Student: An arginine sits on a strand of my target, the head-tail adaptor protein from Pullulanibacillus, in a site it shares with tryptophans and a proline. What suits such a surface?

Target: MPLVNDPSELNERITFNAKKTVKVNGIATTQNVAVATVWAKVITQKLSDRMANIGNEVVNTTSFVIREQQDFEIDNKMTVSWGDDSYQIKDITPDTTKKEWKVIICEVVTA

Starting minibinder: SNEAAEEAERRNKRELRRLGKELKPKYGEEPVERVLDWALGVDGVSPAAFVALIRREYARLNQ

The predicted pose of the binder on its target:
């Protein structure tokens, strides 16, 4: 089954941000600067309690499914904004079947 | 032969992008951009199907 079966599944707007050195009051600082905003399907993994399962570390993930071909380059150093939250990119994987959709695997950055 | 099919698909996707620009005034940015993004992610979406999907998404968003 394809990762995205219908256009209505691409129902969220997400923004990719890259780090850029900018000057604020003459002082060079590192800021996240928006690169692109795209449509995405959002997949949120439910937090699994390690105590209910055997022994391994539980990871909360939020995954964003977007079109494989994009007009900008995406890498693991970027962050993603969705709504009021910011996300750290952990991995970028293609659809292993048709390679039409890529998955941006993220964890929320706690405030 | 495989190259011919791939070229036809690239031409089709260029046509969908052009058609999307023409349809935005009527259906709004969201339905057009969403359906276009999906249609560019897969193969074999005809212009007729593209327009039909945009009309469907427009209707859903406007209830």

Tutor: That is the target's Arg67, which faces the binder's second helix. Every structure and binding effect we discuss is a prediction, not an experimental finding. Each design is compared with the baseline, the best so far.

Student: Is W38F harmful or helpful to the complex?

Tutor: Neither; it is predicted to be roughly neutral, so the baseline stays. In the second helix, the binder's Trp38 lies against the target's Asp6, Pro7, Leu10 and Trp101. Phenylalanine gives up Leu10 but reaches Val4 and Asn5, apparently an even trade.

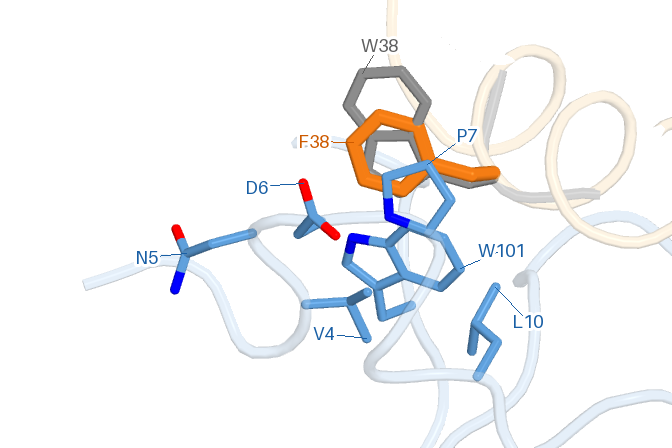
W38F, old side chain in gray and new in orange, with target residues Val4, Asn5, Asp6, Pro7, Leu10 and Trp101 in blue. The close-ups each come from a single predicted structure, whose polar contacts are dashed; the discussion ignores those that don't recur across predictions.

Student: Suppose someone swaps in G41I. Is that an upgrade?

Tutor: No, a large predicted downgrade. Gly41, further along that helix, only grazes the target's Arg67, Glu100 and Trp101. With isoleucine, the binder has no reliable placement. A bulky, branched side chain may simply not fit.

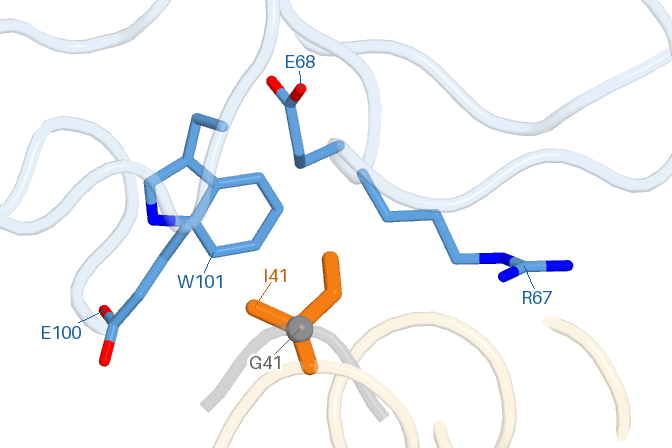
G41I with the target's Arg67, Glu68, Glu100 and Trp101.

Student: Explain what E30F does to binding.

Tutor: It impairs predicted binding. Glu30, early in the second helix, rests on the target's Trp39. Phenylalanine keeps that contact and adds Arg13, so the contacts don't explain the loss. Perhaps an acid suits the neighborhood of that arginine better.

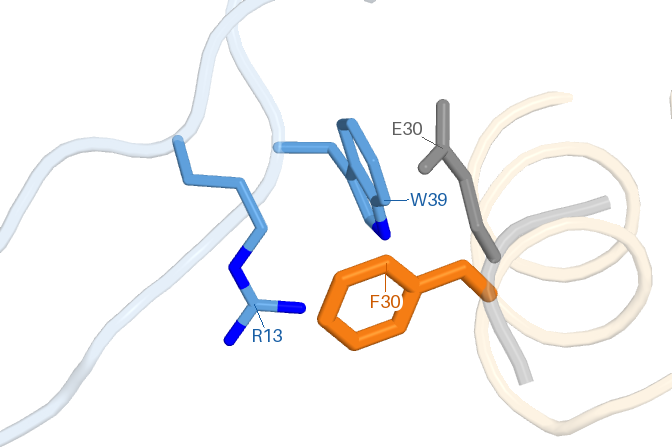
E30F beside the target's Arg13 and Trp39.

Student: How does E57K change affinity?

Tutor: It is expected to lower it sharply. Glu57, in the third helix, touches the target's Ser8 and sits near the like-charged Asp6. Lysine looks like a cure for that repulsion, yet no dependable pose emerges. The reason is unclear, though it would add positive charge beside the binder's Arg56, which already pairs with Asp6.

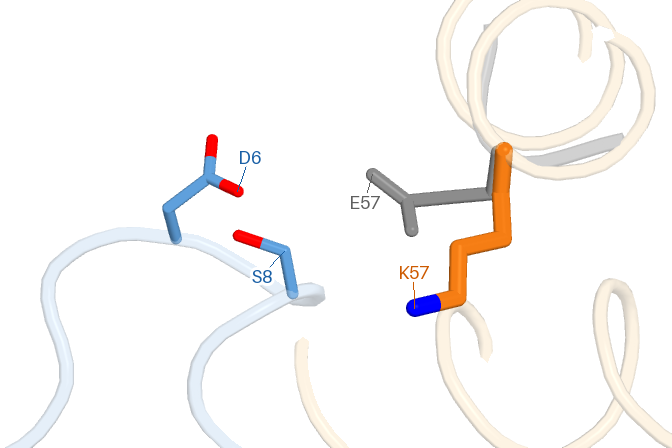
E57K laid onto the baseline's pose, with the target's Asp6 and Ser8.

Student: Is V42N a gain-of-affinity mutation?

Tutor: No, modelled affinity falls steeply. Val42, in the loop after the second helix, packs against the target's Glu100 and Trp101. Asparagine only brushes them and Val4. The binder's Trp38 gains contact with the target's Asn5 and a hydrogen bond to the Val4 backbone, but these seem not to replace valine's nonpolar packing.

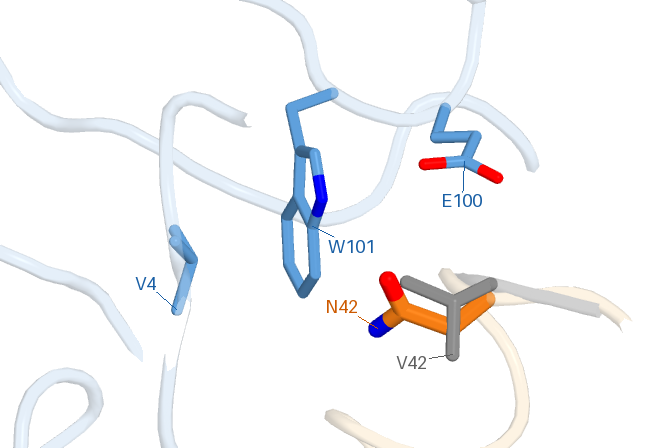
V42N with the target's Val4, Glu100 and Trp101.

Student: Does D37I help or harm the complex?

Tutor: It is predicted to harm it badly. Asp37, in the second helix, forms a salt bridge with the target's Arg67. Isoleucine cannot pair with a charge, and the binder's placement becomes uncertain.

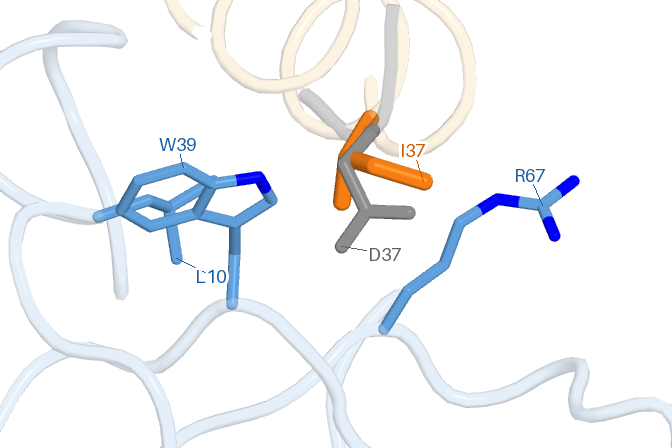
D37I with the target's Leu10, Trp39 and Arg67.

Student: Suppose it is D37R instead. An upgrade?

Tutor: No, a large computed downgrade, again without a trustworthy pose. Arginine removes the same salt bridge and brings a positive charge toward the target's Arg67. Since the uncharged replacement also fares poorly, losing the acid may be explanation enough.

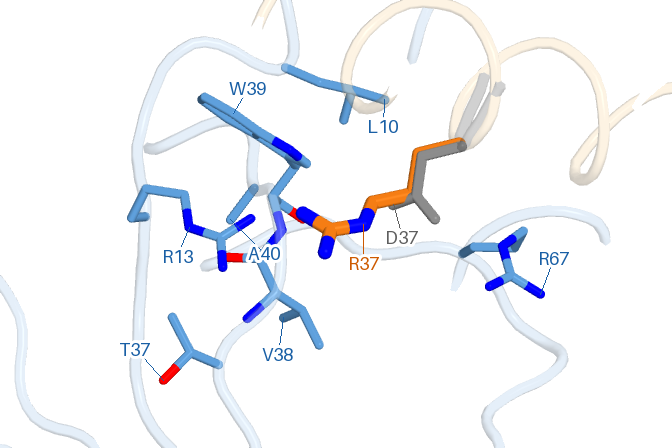
D37R laid onto the baseline's pose, with target residues including Arg13, Trp39 and Arg67.

Student: What does R34N do to binding?

Tutor: It severely impairs predicted binding. From the second helix, Arg34 lies along the target's Leu10, Asn11 and Trp39 and hydrogen-bonds to the Leu10 backbone. The asparagine design finds no convincing position. Though polar, asparagine is probably too short to do both jobs.

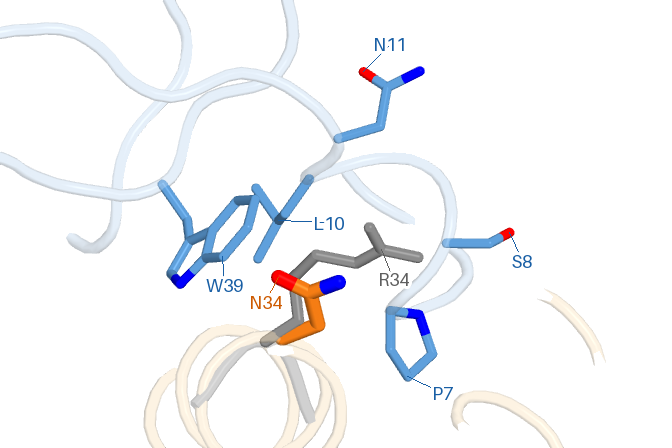
R34N laid onto the baseline's pose, with the target's Pro7, Ser8, Leu10, Asn11 and Trp39.

Student: How does G41A affect affinity?

Tutor: It raises predicted affinity, and this design becomes the baseline. Where glycine hardly meets the target, alanine settles against Arg67 and Trp101. Its methyl group plausibly fills a gap too small for isoleucine, and alanine also favors a helix.

Other contacts shift too. The binder's Glu33 gains a hydrogen bond to the target's Trp39. Arg34 gains one to the target's Ser8 backbone while losing its packing on Leu10, and Val42 loses touch with the target's Trp101.

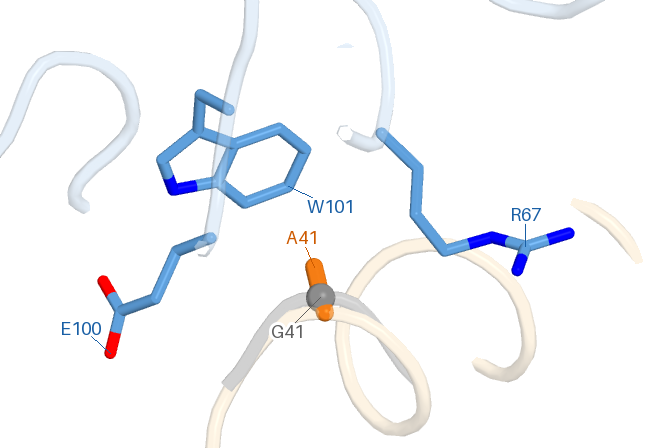
G41A with the target's Arg67, Glu100 and Trp101.

Student: Is E33L a gain-of-affinity mutation?

Tutor: No, it reduces computed affinity, so Glu33 stays. In the baseline, this second-helix glutamate has a salt bridge to the target's Arg13 as well as its hydrogen bond to Trp39. Leucine can make neither and only skims Trp39. Next door, Arg34 picks up packing on the target's Pro7 and Leu10 but loses its bond to Ser8. This patch seems to prefer a polar partner.

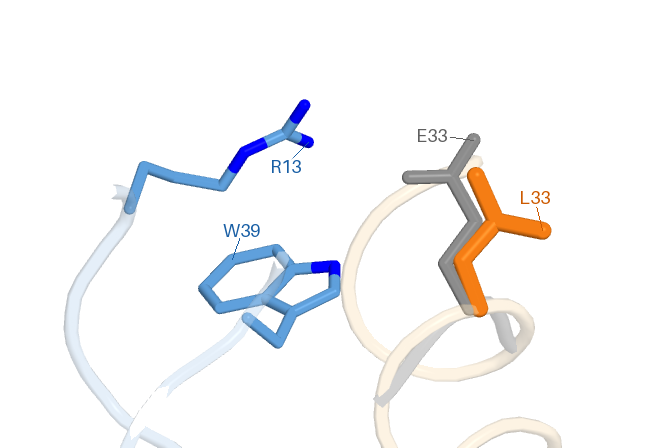
E33L beside the target's Arg13 and Trp39.

Student: With Ala41 in place, is W38F harmful or helpful?

Tutor: Helpful, by prediction, and the baseline now carries both mutations. Here Trp38 touches the target's Asp6, Pro7 and Trp101, but no longer Leu10. Phenylalanine keeps those contacts and adds Val4 and Asn5. That may be why a formerly neutral mutation pays: there is no Leu10 contact left to surrender.

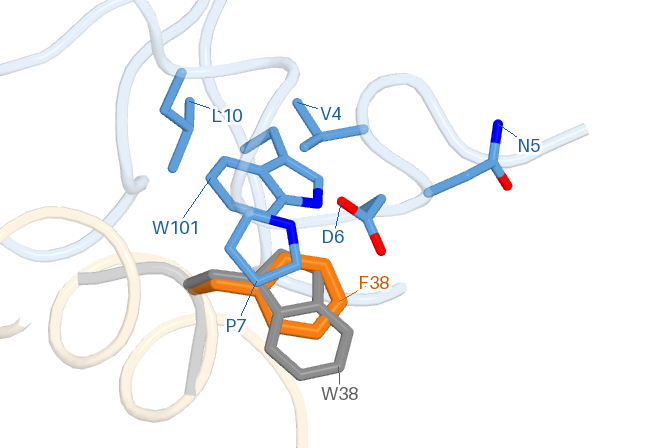
W38F in the Ala41 design, with the target's Val4, Asn5, Asp6, Pro7, Leu10 and Trp101.

Student: Suppose we swap in A52D. Is that an upgrade?

Tutor: No, more of a wash in the predictions, and Ala52 stays. Neither alanine nor aspartate at this third-helix position makes lasting contact with the target, which likely explains the indifference.

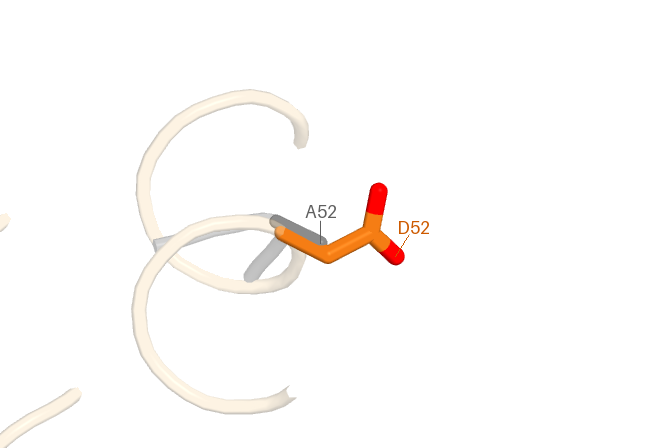
A52D, with no target residue close enough to be drawn.

Student: Explain what L53Q does to binding.

Tutor: It weakens modelled binding. Leu53, also in the third helix, packs against the target's Pro7, whereas glutamine makes only glancing contact. Proline's ring is a nonpolar surface, presumably better covered by leucine than by a polar amide.

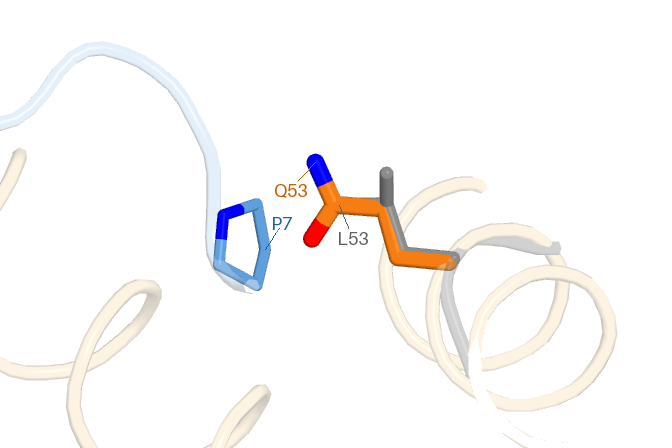
L53Q beside the target's Pro7.

Student: How does A41K change affinity?

Tutor: It is expected to lower it greatly. Alanine nestles against the target's Arg67 and Trp101, while lysine leaves the complex with no credible arrangement. Together with isoleucine, this suggests a tight size limit, and lysine's charge beside Arg67 may add to the trouble.

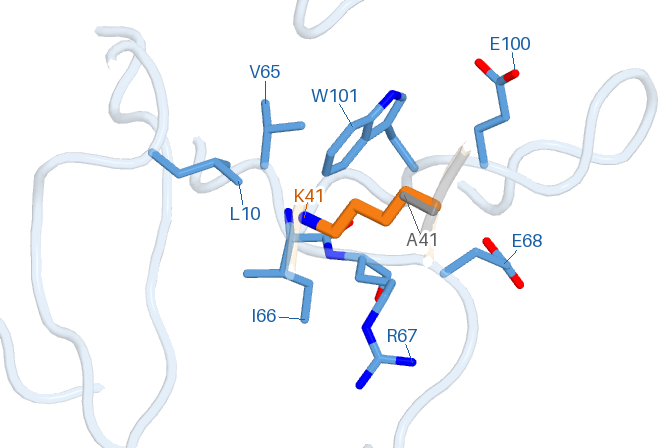
A41K laid onto the baseline's pose, with target residues including Arg67, Glu100 and Trp101.

Student: Is D37R a gain-of-affinity mutation on this baseline?

Tutor: No, predicted affinity drops heavily. Asp37 still pairs with the target's Arg67, and reversing its charge again leaves the pose unresolved. The improved packing nearby apparently cannot stand in for that salt bridge.

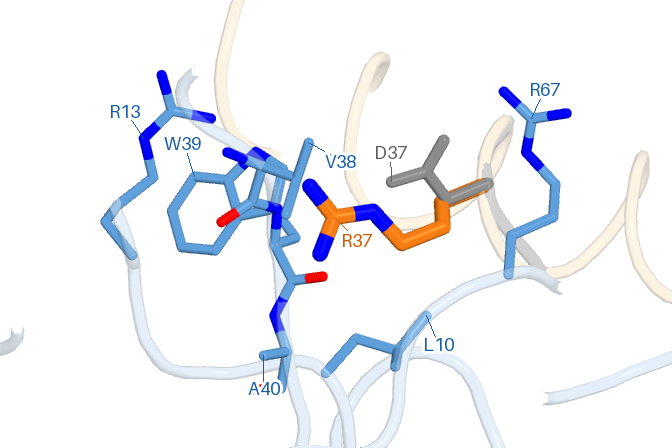
D37R laid onto the Phe38 and Ala41 design's pose, with target residues including Arg13, Trp39 and Arg67.

Student: Is R34L harmful or helpful?

Tutor: Very harmful, according to the predictions. Arg34 now hydrogen-bonds to the backbone of the target's Ser8 and Leu10 and packs along Asn11 and Trp39. Leucine touches Leu10 and Trp39, but its side chain cannot make those bonds. The binder's Glu33 also loses its hydrogen bond to Trp39, and Val35 its contact with the target's Pro7, although Val42 regains Trp101. Given the asparagine result, this position seems to need both reach and a hydrogen-bond donor.

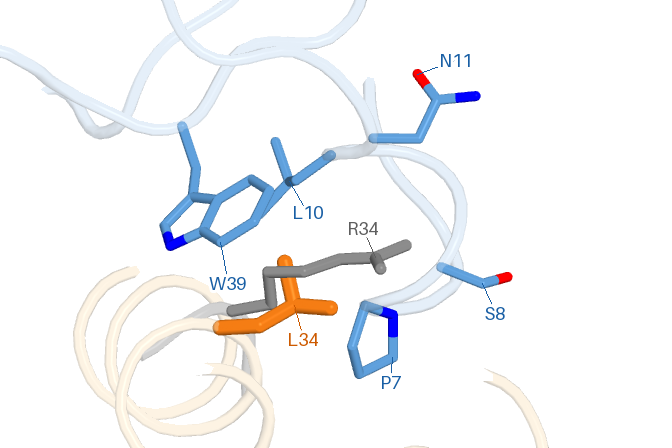
R34L with the target's Pro7, Ser8, Leu10, Asn11 and Trp39.

Student: Which design is best overall?

Tutor: The one carrying G41A and W38F. It is predicted to bind far better than the start, with a confidently modelled interface.

Final design: SNEAAEEAERRNKRELRRLGKELKPKYGEEPVERVLDFALAVDGVSPAAFVALIRREYARLNQ

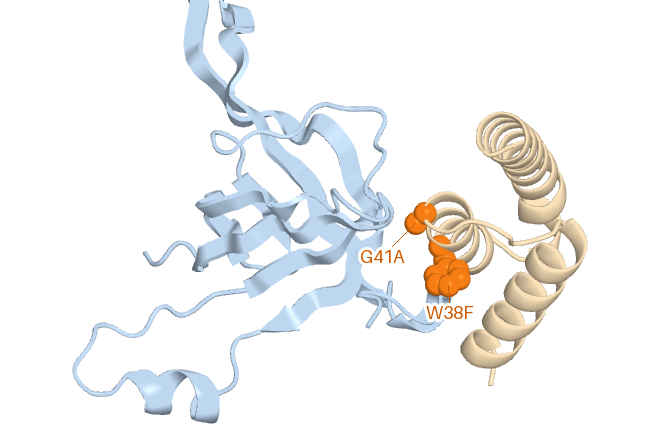
The whole final complex, target pale blue and binder pale orange, with the changed side chains, Phe38 and Ala41, as orange spheres.

Student: So what does this target want from a binder?

Tutor: The predictions favor an interface carried by the second helix. They want an acid at binder position 37 for the target's Arg67, another at 33 for Arg13 and Trp39, and arginine at 34 to reach the backbone of Ser8 and Leu10. Position 41 does best with a small alanine against the target's Arg67 and Trp101. With that in place, phenylalanine is preferred at 38, covering the target's Val4 through Pro7 and Trp101.

Around this core, they favor nonpolar Val42 by the target's Glu100 and Leu53 on its Pro7, along with keeping the binder's Glu30 and Glu57. They disfavor bulk at 41, losing the acids at 33 and 37, shorter side chains at 34, polar amides at 42 and 53, and lysine at 57, however attractive that charge looks.